User: The target is an mRNA interferase from Deinococcus: MVIQRGDIWWVDLGEPVGSRPGFRRPVLVIQADSYNRSGLNTVLTAILSSKEVLANAPGNVLLEPEQTRLPKPSVVNVTSLQVVNKSEFLDYVHTLSLLDMRAVDAGLRLVLGL
The starting antibody Fv, numbered sequentially along each chain, is: VH: EVQLVQSGAEVKKPGASVKVSCKASGYNFTILFMYWVRQAPGQGLEWIGEIWPEEDYTNFNEKFKSRATLTVDTSTSTAYLELSSLRSEDTAVYYCARNGAMEYWGQGTLVTVSS VL: DIQMTQSPSSLSASVGDRVTITCKASQNINKALAWFQQKPGKAPKGLIRSANILLSGVPSRFSGSGSGTDFTLTISSLQPEDFATYYCQQSYSSPWTFGQGTKVEIK

Structure prediction before any mutation:
């Protein structure tokens, strides 16, 4: 299974544990590909949410179904970053355009103070 | 383990309608959309449309939008394509395929339209 | 609509040959390009997504390259089971259009 930065995947997080969200969620892979291709078992992701009001938060990116190939408008929530085990990745959905990833990168720099 | 099993071949007259089924198994039917693609004899592949089972949202190739209907029955994990006002040029093998990279395809359903 | 133009339309090759098929998009589609294989009487089978990522179970002799408008599928050492028709498809913008196909035949 190959996981690439900019990929959208459905993941299964199982039952919630502490502050980690559970259940089936769409995620955007934000981890660099040199790490994705390594023996590291985990992947850094941002949660995608259908709660459109989240688009009002600074750094978040609203994406339409044409951009994500998810059924609803989705917000990349740059404040909802999640470490996901490679074994938890279920189904590939789509890979974002370079333009869309530039917007996400800007949001991540803002939130992370980089 | 993922399987898409389609209904059998159909012979129709011009002006009729056809309904092709695609039964999915081996994955969660409601979280991935289903594509419909056709291939006329000796020709290439042509995308017809797609449906998101959970949302019942559809997106069509404009060429087919006025004549094609996509539906699902989530209780049986089955997708349906209905094509109306059939013409002889609608003779083709009709395929369902699951989203992503279209890794999984049904076996195809031959629809023959002849007078 | 984004037009996808494959070349060649057909080719003849021998087992062991290196085969290269090209696909050109009428506009920039970044890496939103997939490759499929189809044998007579069978459904298409996915080979590659995102221009260069092999799908599960696809032999490593298949590879893809390209970005923007020009894409290539390469079979490094053609096997008897590889004689088929190959299609590219763009996933950048609806409608999701296919190339016209490239038939790879026994020489």

Model: All the structures and binding changes that follow are a computational model's predictions, not observations.

User: The first variant changes VH Phe29 to Ser and VH Tyr35 to Ser, both in CDR-H1. Phe29 has no steady target contact, while Tyr35 hydrogen-bonds to target Arg69. What does this do to affinity?

Model: It raises predicted affinity greatly and becomes the running best. Neither serine holds a contact, but VH Leu32 shifts from target Asp91 to Trp10 and Arg24, VH Ile31 lets go of target Trp10, and VH Asn99 packs against target Asp91. The loop may be settling into a better fit, though this variant cannot show which mutation is responsible.

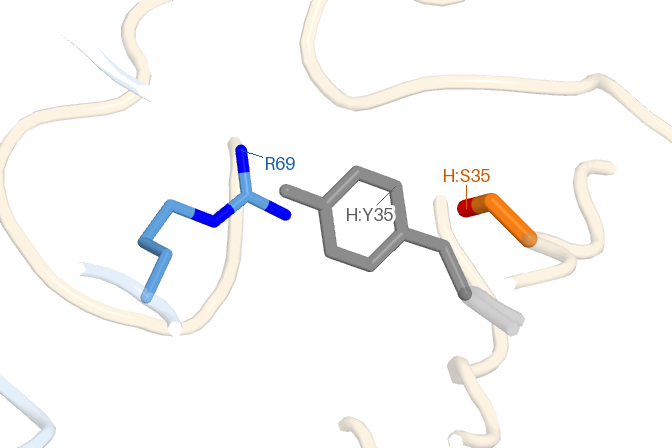
VH Tyr35 to Ser near target Arg69, with the old side chain gray, the new one orange and target residues blue. Here and below, any dashes link polar atoms that lie close in one sampled model; some don't hold up in repeat predictions, and the text doesn't count them.

User: VH Trp52 in CDR-H2 rests against target Arg69 and Pro71, and VL Ile53 in CDR-L2 against target Val2 and Gln4. Is VH Trp52 to Glu with VL Ile53 to His harmful or helpful?

Model: Very harmful, apparently: the prediction no longer settles on a reliable binding pose. Replacing a broad aromatic ring with a charged group plausibly removes important packing, but the histidine may share the blame.

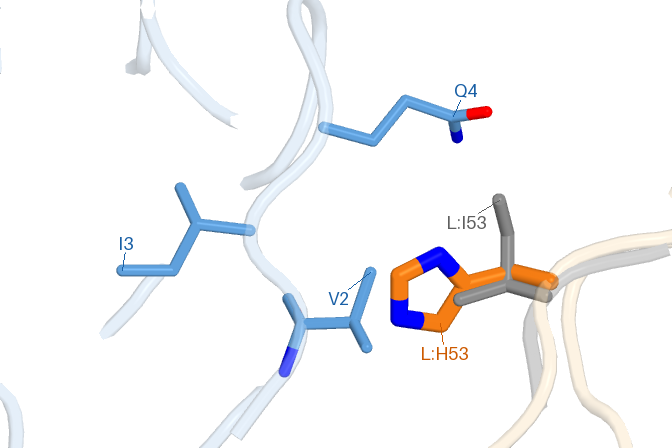
VL Ile53 to His, overlaid on the earlier design's pose, with target Val2, Ile3 and Gln4.

User: VL Lys31 in CDR-L1 has no stable contact, and VL Ile53 still lies against target Val2 and Gln4. Does VL Lys31 to Glu with VL Ile53 to Thr reduce affinity?

Model: No, predicted affinity increases, and both mutations join the running best. Glu31 only grazes target Leu98. Thr53, branched like isoleucine, keeps the packing and adds a hydrogen bond to target Gln4. That bond might help, but its effect cannot be separated from the charge reversal at VL position 31.

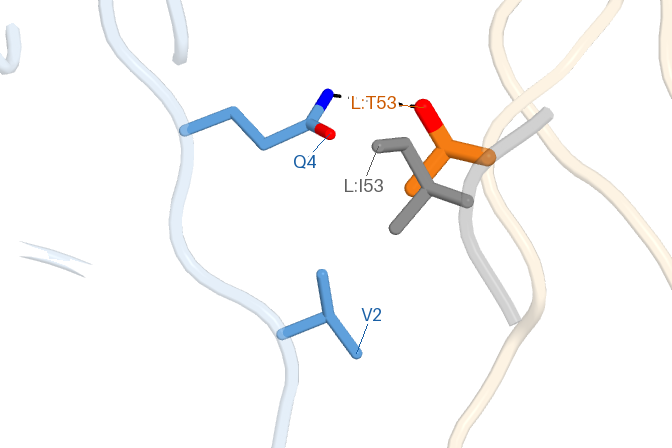
VL Ile53 to Thr, with target Val2 and Gln4.

User: VH Tyr57 in CDR-H2 leans on target Pro71. The backbone of VH Gly100 in CDR-H3 hydrogen-bonds to target Arg69 and to the backbone of target Tyr92. How does VH Tyr57 to Asn with VH Gly100 to Ala fare against the running best?

Model: It is predicted to fare far worse. The old contacts survive, Ala100 adds packing against target Arg69 and Val93, and VH Glu55 gains a salt bridge to target Lys72, so the contacts don't explain the loss. Even a methyl group may crowd a backbone this close to the target, or the ring of Tyr57 may be missed.

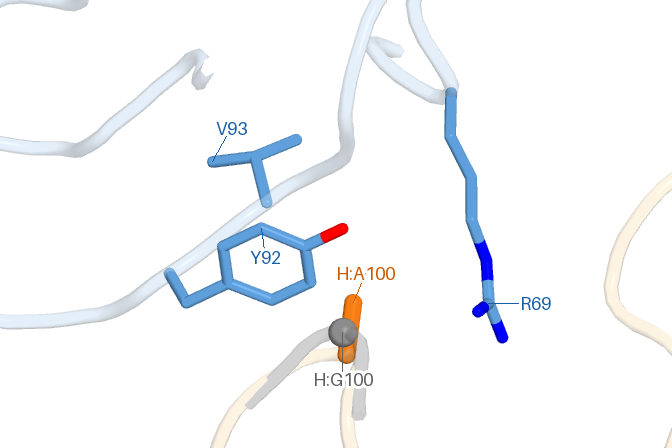
VH Gly100 to Ala, with target Arg69, Tyr92 and Val93.

User: Take VH Tyr57 to Phe with VH Ala101 to Tyr. Tyr57 touches target Pro71, and Ala101, in CDR-H3, touches target Tyr92. Does this improve, impair or maintain binding?

Model: It likely impairs it badly. Both new residues keep those partners, and VH Trp52 reaches target Trp10, while VH Tyr27 loses a hydrogen bond to the backbone of target Ser87. Phenylalanine removes only a hydroxyl, so the much larger size change at VH position 101 is the stronger suspect.

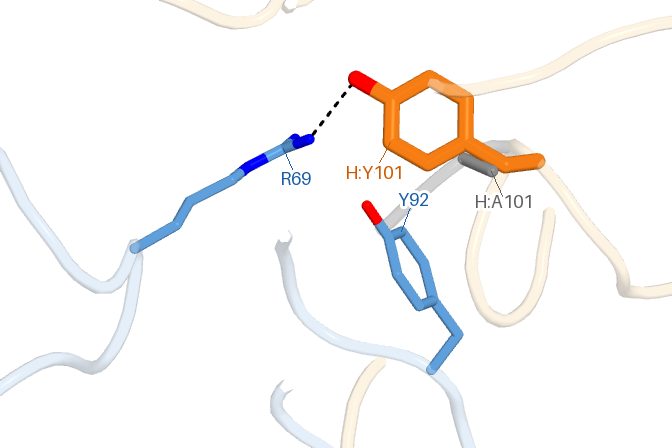
VH Ala101 to Tyr, with target Arg69 and Tyr92.

User: Framework residue VL Arg49 forms a salt bridge with target Asp7, hydrogen-bonds to target Thr95 and the Val2 backbone, and packs against target Tyr92. VL Tyr92, in CDR-L3, has no steady contact. What's the likely effect of VL Arg49 to Tyr with VL Tyr92 to Arg?

Model: Likely a large loss in binding. Tyr49 still meets target Tyr92 and hydrogen-bonds to target Asp7, but the salt bridge and the other bonds disappear. VL Arg92 merely brushes target Glu66. Nearby, VL Ser50 loses its hydrogen bond to target Thr95. A neutral ring probably cannot replace arginine's charge and hydrogen-bond donors, although both mutations may contribute.

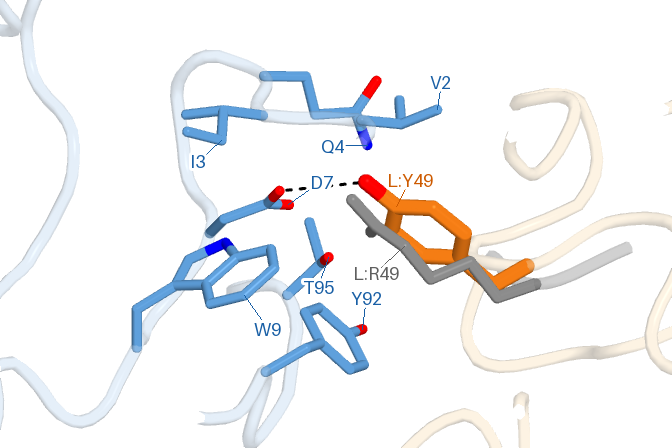
VL Arg49 to Tyr, with target Val2, Asp7, Tyr92 and Thr95 among the surrounding residues.

User: What does VH Gly100 to Trp alone do to affinity, given the glycine's backbone bonds to target Arg69 and Tyr92?

Model: It sharply reduces predicted affinity, leaving no dependable pose. Here the loss belongs to one mutation. With the backbone pressed against a target strand, there is probably no room for an indole ring.

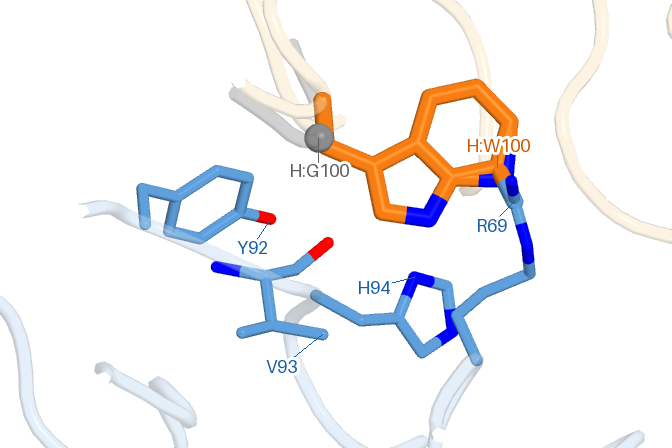
VH Gly100 to Trp, with target Arg69, Tyr92, Val93 and His94.

User: Is VH Ala101 to Tyr harmful or helpful by itself? The alanine sits against target Tyr92.

Model: Very harmful, according to the prediction. Tyr101 still touches target Tyr92, but VH Asn99 no longer does, suggesting that the bulky ring disturbs how CDR-H3 sits. This mutation alone could account for the loss seen when it accompanies VH Tyr57 to Phe.

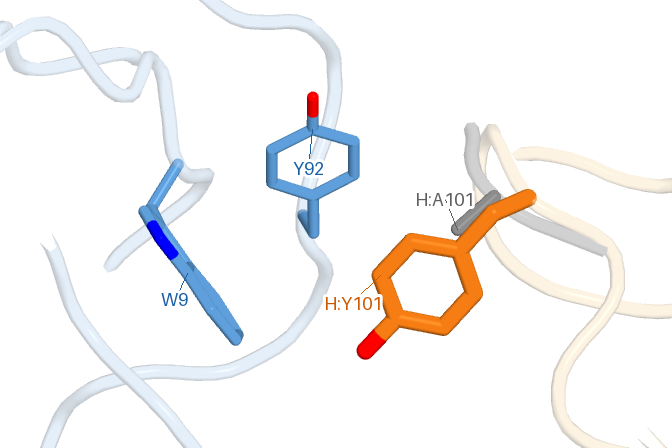
VH Ala101 to Tyr, with target Trp9 and Tyr92.

User: VH Ser35 makes no steady contact. Does VH Ser35 to Tyr, which restores the starting residue, reduce affinity?

Model: No, modelled affinity increases, and this becomes the running best. Tyr35 has no steady contact either, so it probably acts by supporting nearby loops. VH Phe33 now packs against target Asp91 and Val93, and VH Asn28 hydrogen-bonds to the backbone of target Leu90, although VH Glu50 loses its salt bridge to target Arg69. This suggests that the first variant's gain comes from VH Phe29 to Ser.

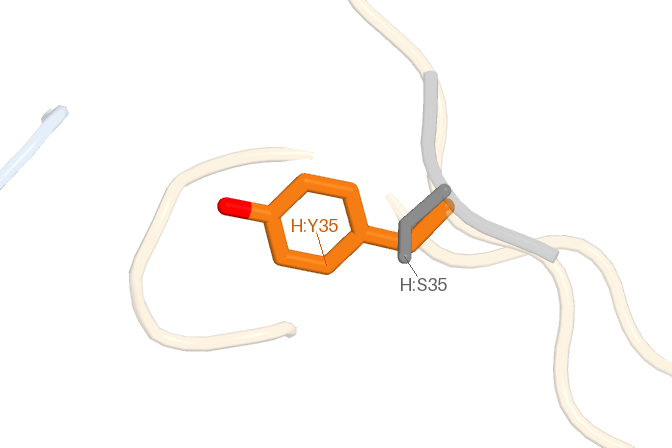
VH Ser35 to Tyr, with no target residue close enough to draw.

User: VH Asn28 in CDR-H1 both packs against target Leu90 and bonds to its backbone, while VH Gly100 pairs with the backbone of target Tyr92. How does VH Asn28 to Tyr with VH Gly100 to Asn compare with the running best?

Model: It fares far worse in the prediction. Tyr28 keeps the packing but loses the hydrogen bond. Asn100 retains the backbone pairing, packs against target Tyr92 and Val93, and bonds to the Val93 backbone. However, VH Phe33 and Trp52 both lose target Val93, so the new side chain may be displacing useful aromatic packing. The two mutations' shares remain uncertain.

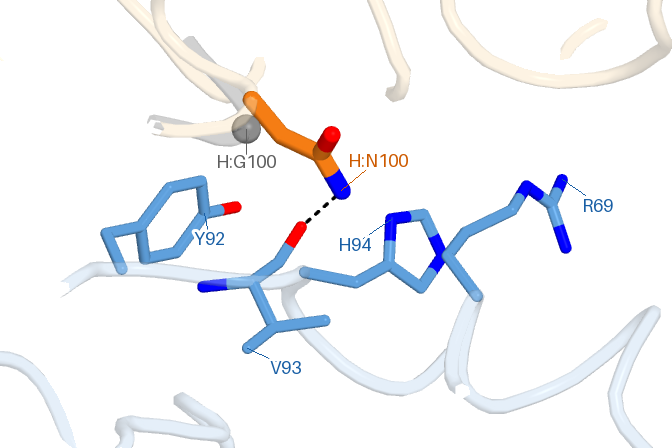
VH Gly100 to Asn, with target Arg69, Tyr92, Val93 and His94.

User: Consider VH Asn28 to His with VL Thr53 to Ile. Asn28 holds target Leu90 as before, and Thr53 packs against and hydrogen-bonds to target Gln4. Does this improve, impair or maintain binding?

Model: It likely maintains it, so the running best stays. His28 still touches target Leu90 and bonds to the backbone of target Phe89 instead. Ile53 gives up the hydrogen bond but packs against target Val2 as well as Gln4. Unless opposing effects cancel, both substitutions are tolerated, and the threonine's bond is not essential.

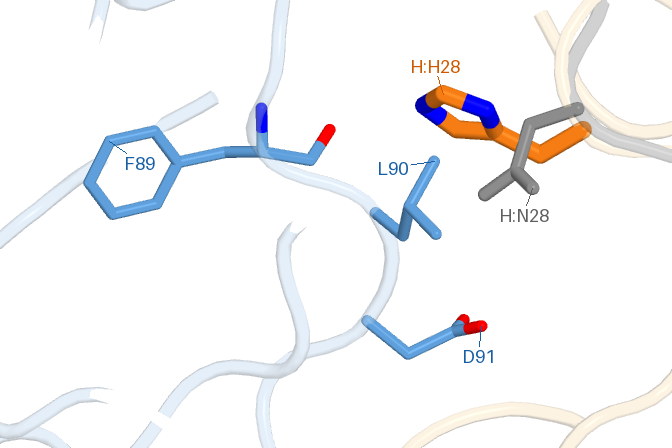
VH Asn28 to His, with target Phe89, Leu90 and Asp91.

User: In the running best, VH Trp52 spans target Trp10, Leu70, Pro71 and Val93, and VH Asn28 holds target Leu90. What's the likely effect of VH Asn28 to Gly with VH Trp52 to Phe?

Model: Likely a loss in binding. Gly28 has no steady contact and Phe52 reaches only target Pro71, although VH Leu32 picks up target Asp91. The smaller ring seems unable to cover this hydrophobic patch, and losing the asparagine's contacts may also cost something.

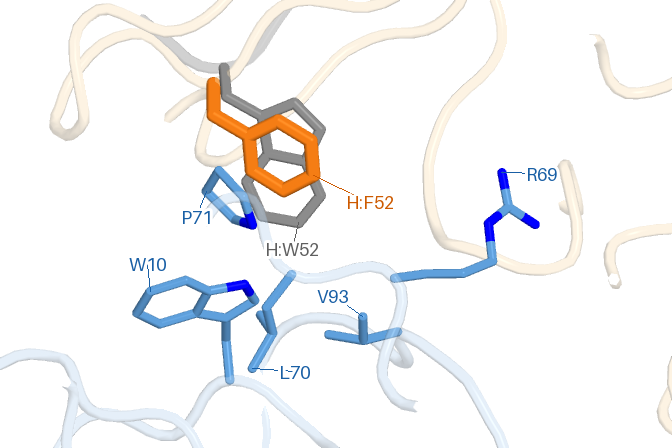
VH Trp52 to Phe, with target Trp10, Arg69, Leu70, Pro71 and Val93.

User: What does VL Arg49 to Ser do to affinity? The arginine engages target Val2, Asp7, Tyr92 and Thr95.

Model: It greatly reduces predicted affinity, and no convincing pose remains. Serine is short and uncharged, so it presumably can neither pair with target Asp7 nor span the other partners. This single mutation marks Arg49 as a likely anchor.

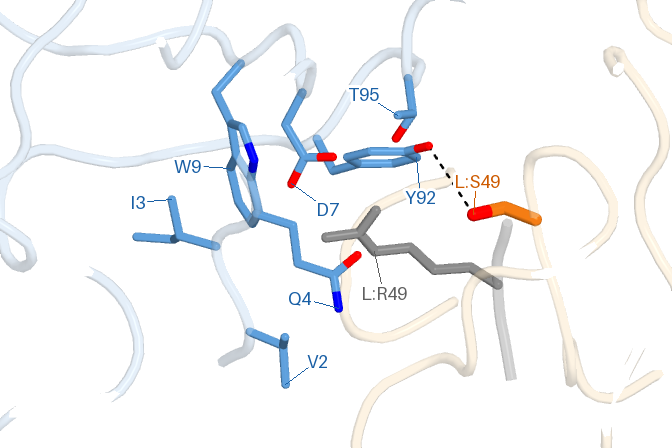
VL Arg49 to Ser, with target Val2, Asp7, Tyr92 and Thr95 among the surrounding residues.

User: VL Ser56 in CDR-L2 hydrogen-bonds to the backbone of target Met1. Is VL Ser56 to Glu harmful or helpful?

Model: Neither, the prediction suggests, so it is not carried forward. Glu56 also bonds to that backbone and adds packing against target Met1. A chain terminus is often flexible, which may be why extra contact there earns little.

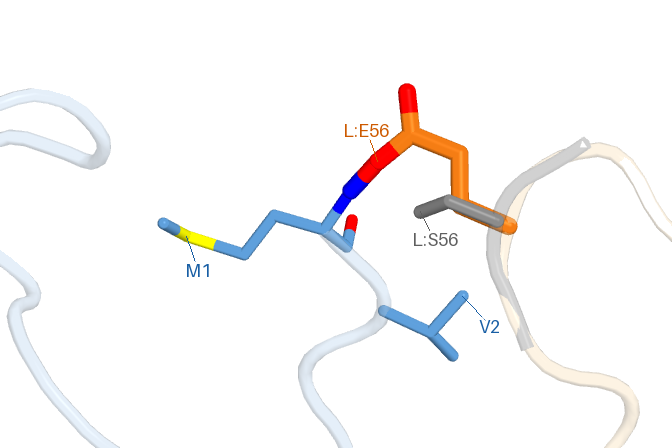
VL Ser56 to Glu, with target Met1 and Val2.

User: VH Gly100 pairs with the backbone of target Tyr92, and the backbone of VL Ser91 in CDR-L3 bonds to target Arg69. Does VH Gly100 to Pro with VL Ser91 to Ala reduce affinity?

Model: Yes, computed affinity falls steeply. Pro100 has no steady contact, and Ala91 only skims target Arg69 and His94. VH Asn28 loses its bond to target Leu90 and VH Phe33 leaves target Val93, while VH Thr30 gains target Arg24. Proline lacks a backbone NH and restricts loop shape, making it the likelier cause, though it is not isolated here.

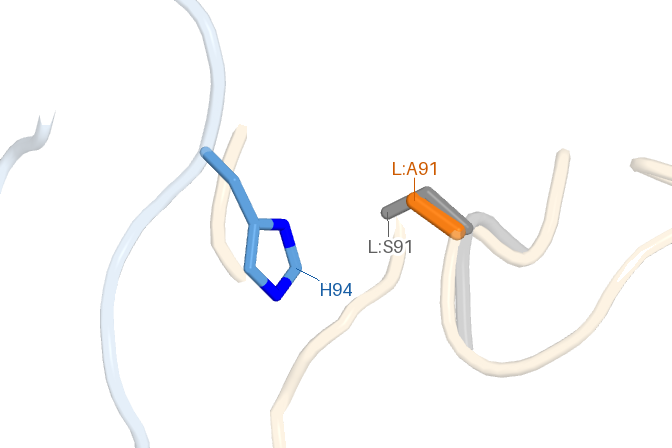
VL Ser91 to Ala, with target His94.

User: VL Glu31 scarcely reaches target Leu98. How does VL Glu31 to Tyr fare against the running best?

Model: About equally in the prediction, so the glutamate stays. Tyr31 packs against target Thr95 and Ser97 and bonds to the Leu96 backbone. VH Tyr35 gains a hydrogen bond to target Arg69, while the backbones of VL Ser91 and Tyr92 lose theirs. The gains and losses may offset each other.

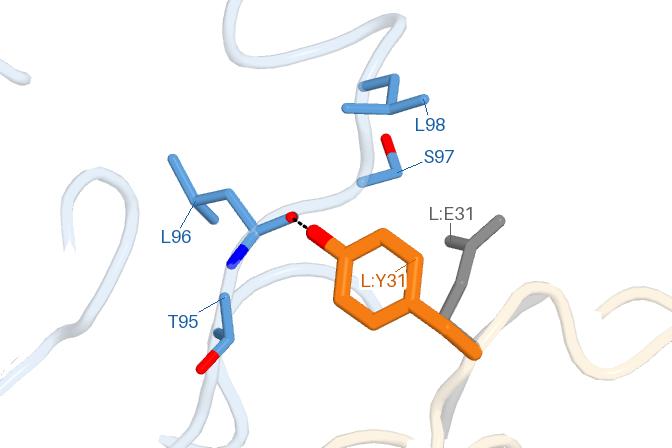
VL Glu31 to Tyr, with target Thr95, Leu96, Ser97 and Leu98.

User: Which design is best overall?

Model: The variant that restores VH Tyr35, which carries VH Phe29 to Ser, VL Lys31 to Glu and VL Ile53 to Thr. It is predicted to bind far better than the starting design, with a confidently modelled interface.

Its sequence is: VH: EVQLVQSGAEVKKPGASVKVSCKASGYNSTILFMYWVRQAPGQGLEWIGEIWPEEDYTNFNEKFKSRATLTVDTSTSTAYLELSSLRSEDTAVYYCARNGAMEYWGQGTLVTVSS VL: DIQMTQSPSSLSASVGDRVTITCKASQNINEALAWFQQKPGKAPKGLIRSANTLLSGVPSRFSGSGSGTDFTLTISSLQPEDFATYYCQQSYSSPWTFGQGTKVEIK

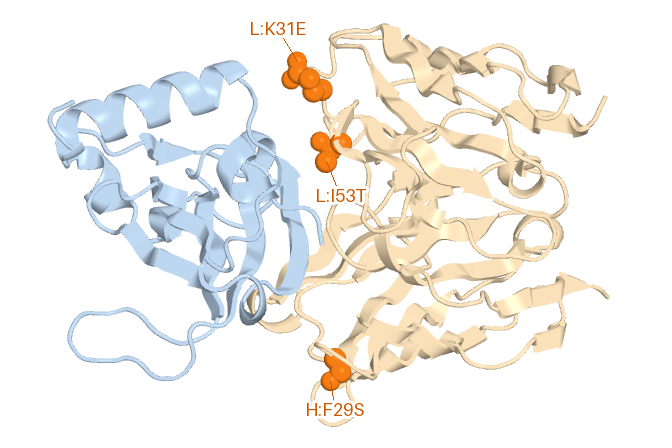
The whole final complex, with the target pale blue, the binder pale orange and side chains that differ from the start as orange spheres.

User: What does this target want from a binder?

Model: The predictions favor a close fit along the target strand around Asp91, Tyr92 and Val93. That means glycine at VH 100 for backbone pairing and a small residue such as alanine at VH 101, with VH Arg98 forming a salt bridge to target Asp91. They also favor arginine at VL 49, opposite target Asp7, and probably tryptophan at VH 52, covering target Trp10, Leu70, Pro71 and Val93.

In CDR-H1, they favor tyrosine over serine at VH 35 and, by inference, serine over phenylalanine at VH 29, though neither steadily touches the target in the final design. The edges look more permissive: VH 28 appears to accept asparagine or histidine as a backbone hydrogen-bond partner, VL 53 threonine or isoleucine, VL 56 serine or glutamate, and VL 31 glutamate or tyrosine.

The predictions argue against replacing VH Gly100, adding bulk at VH 101, shrinking VH Trp52 or removing VL Arg49. Extra contacts alone do not reliably improve predicted binding.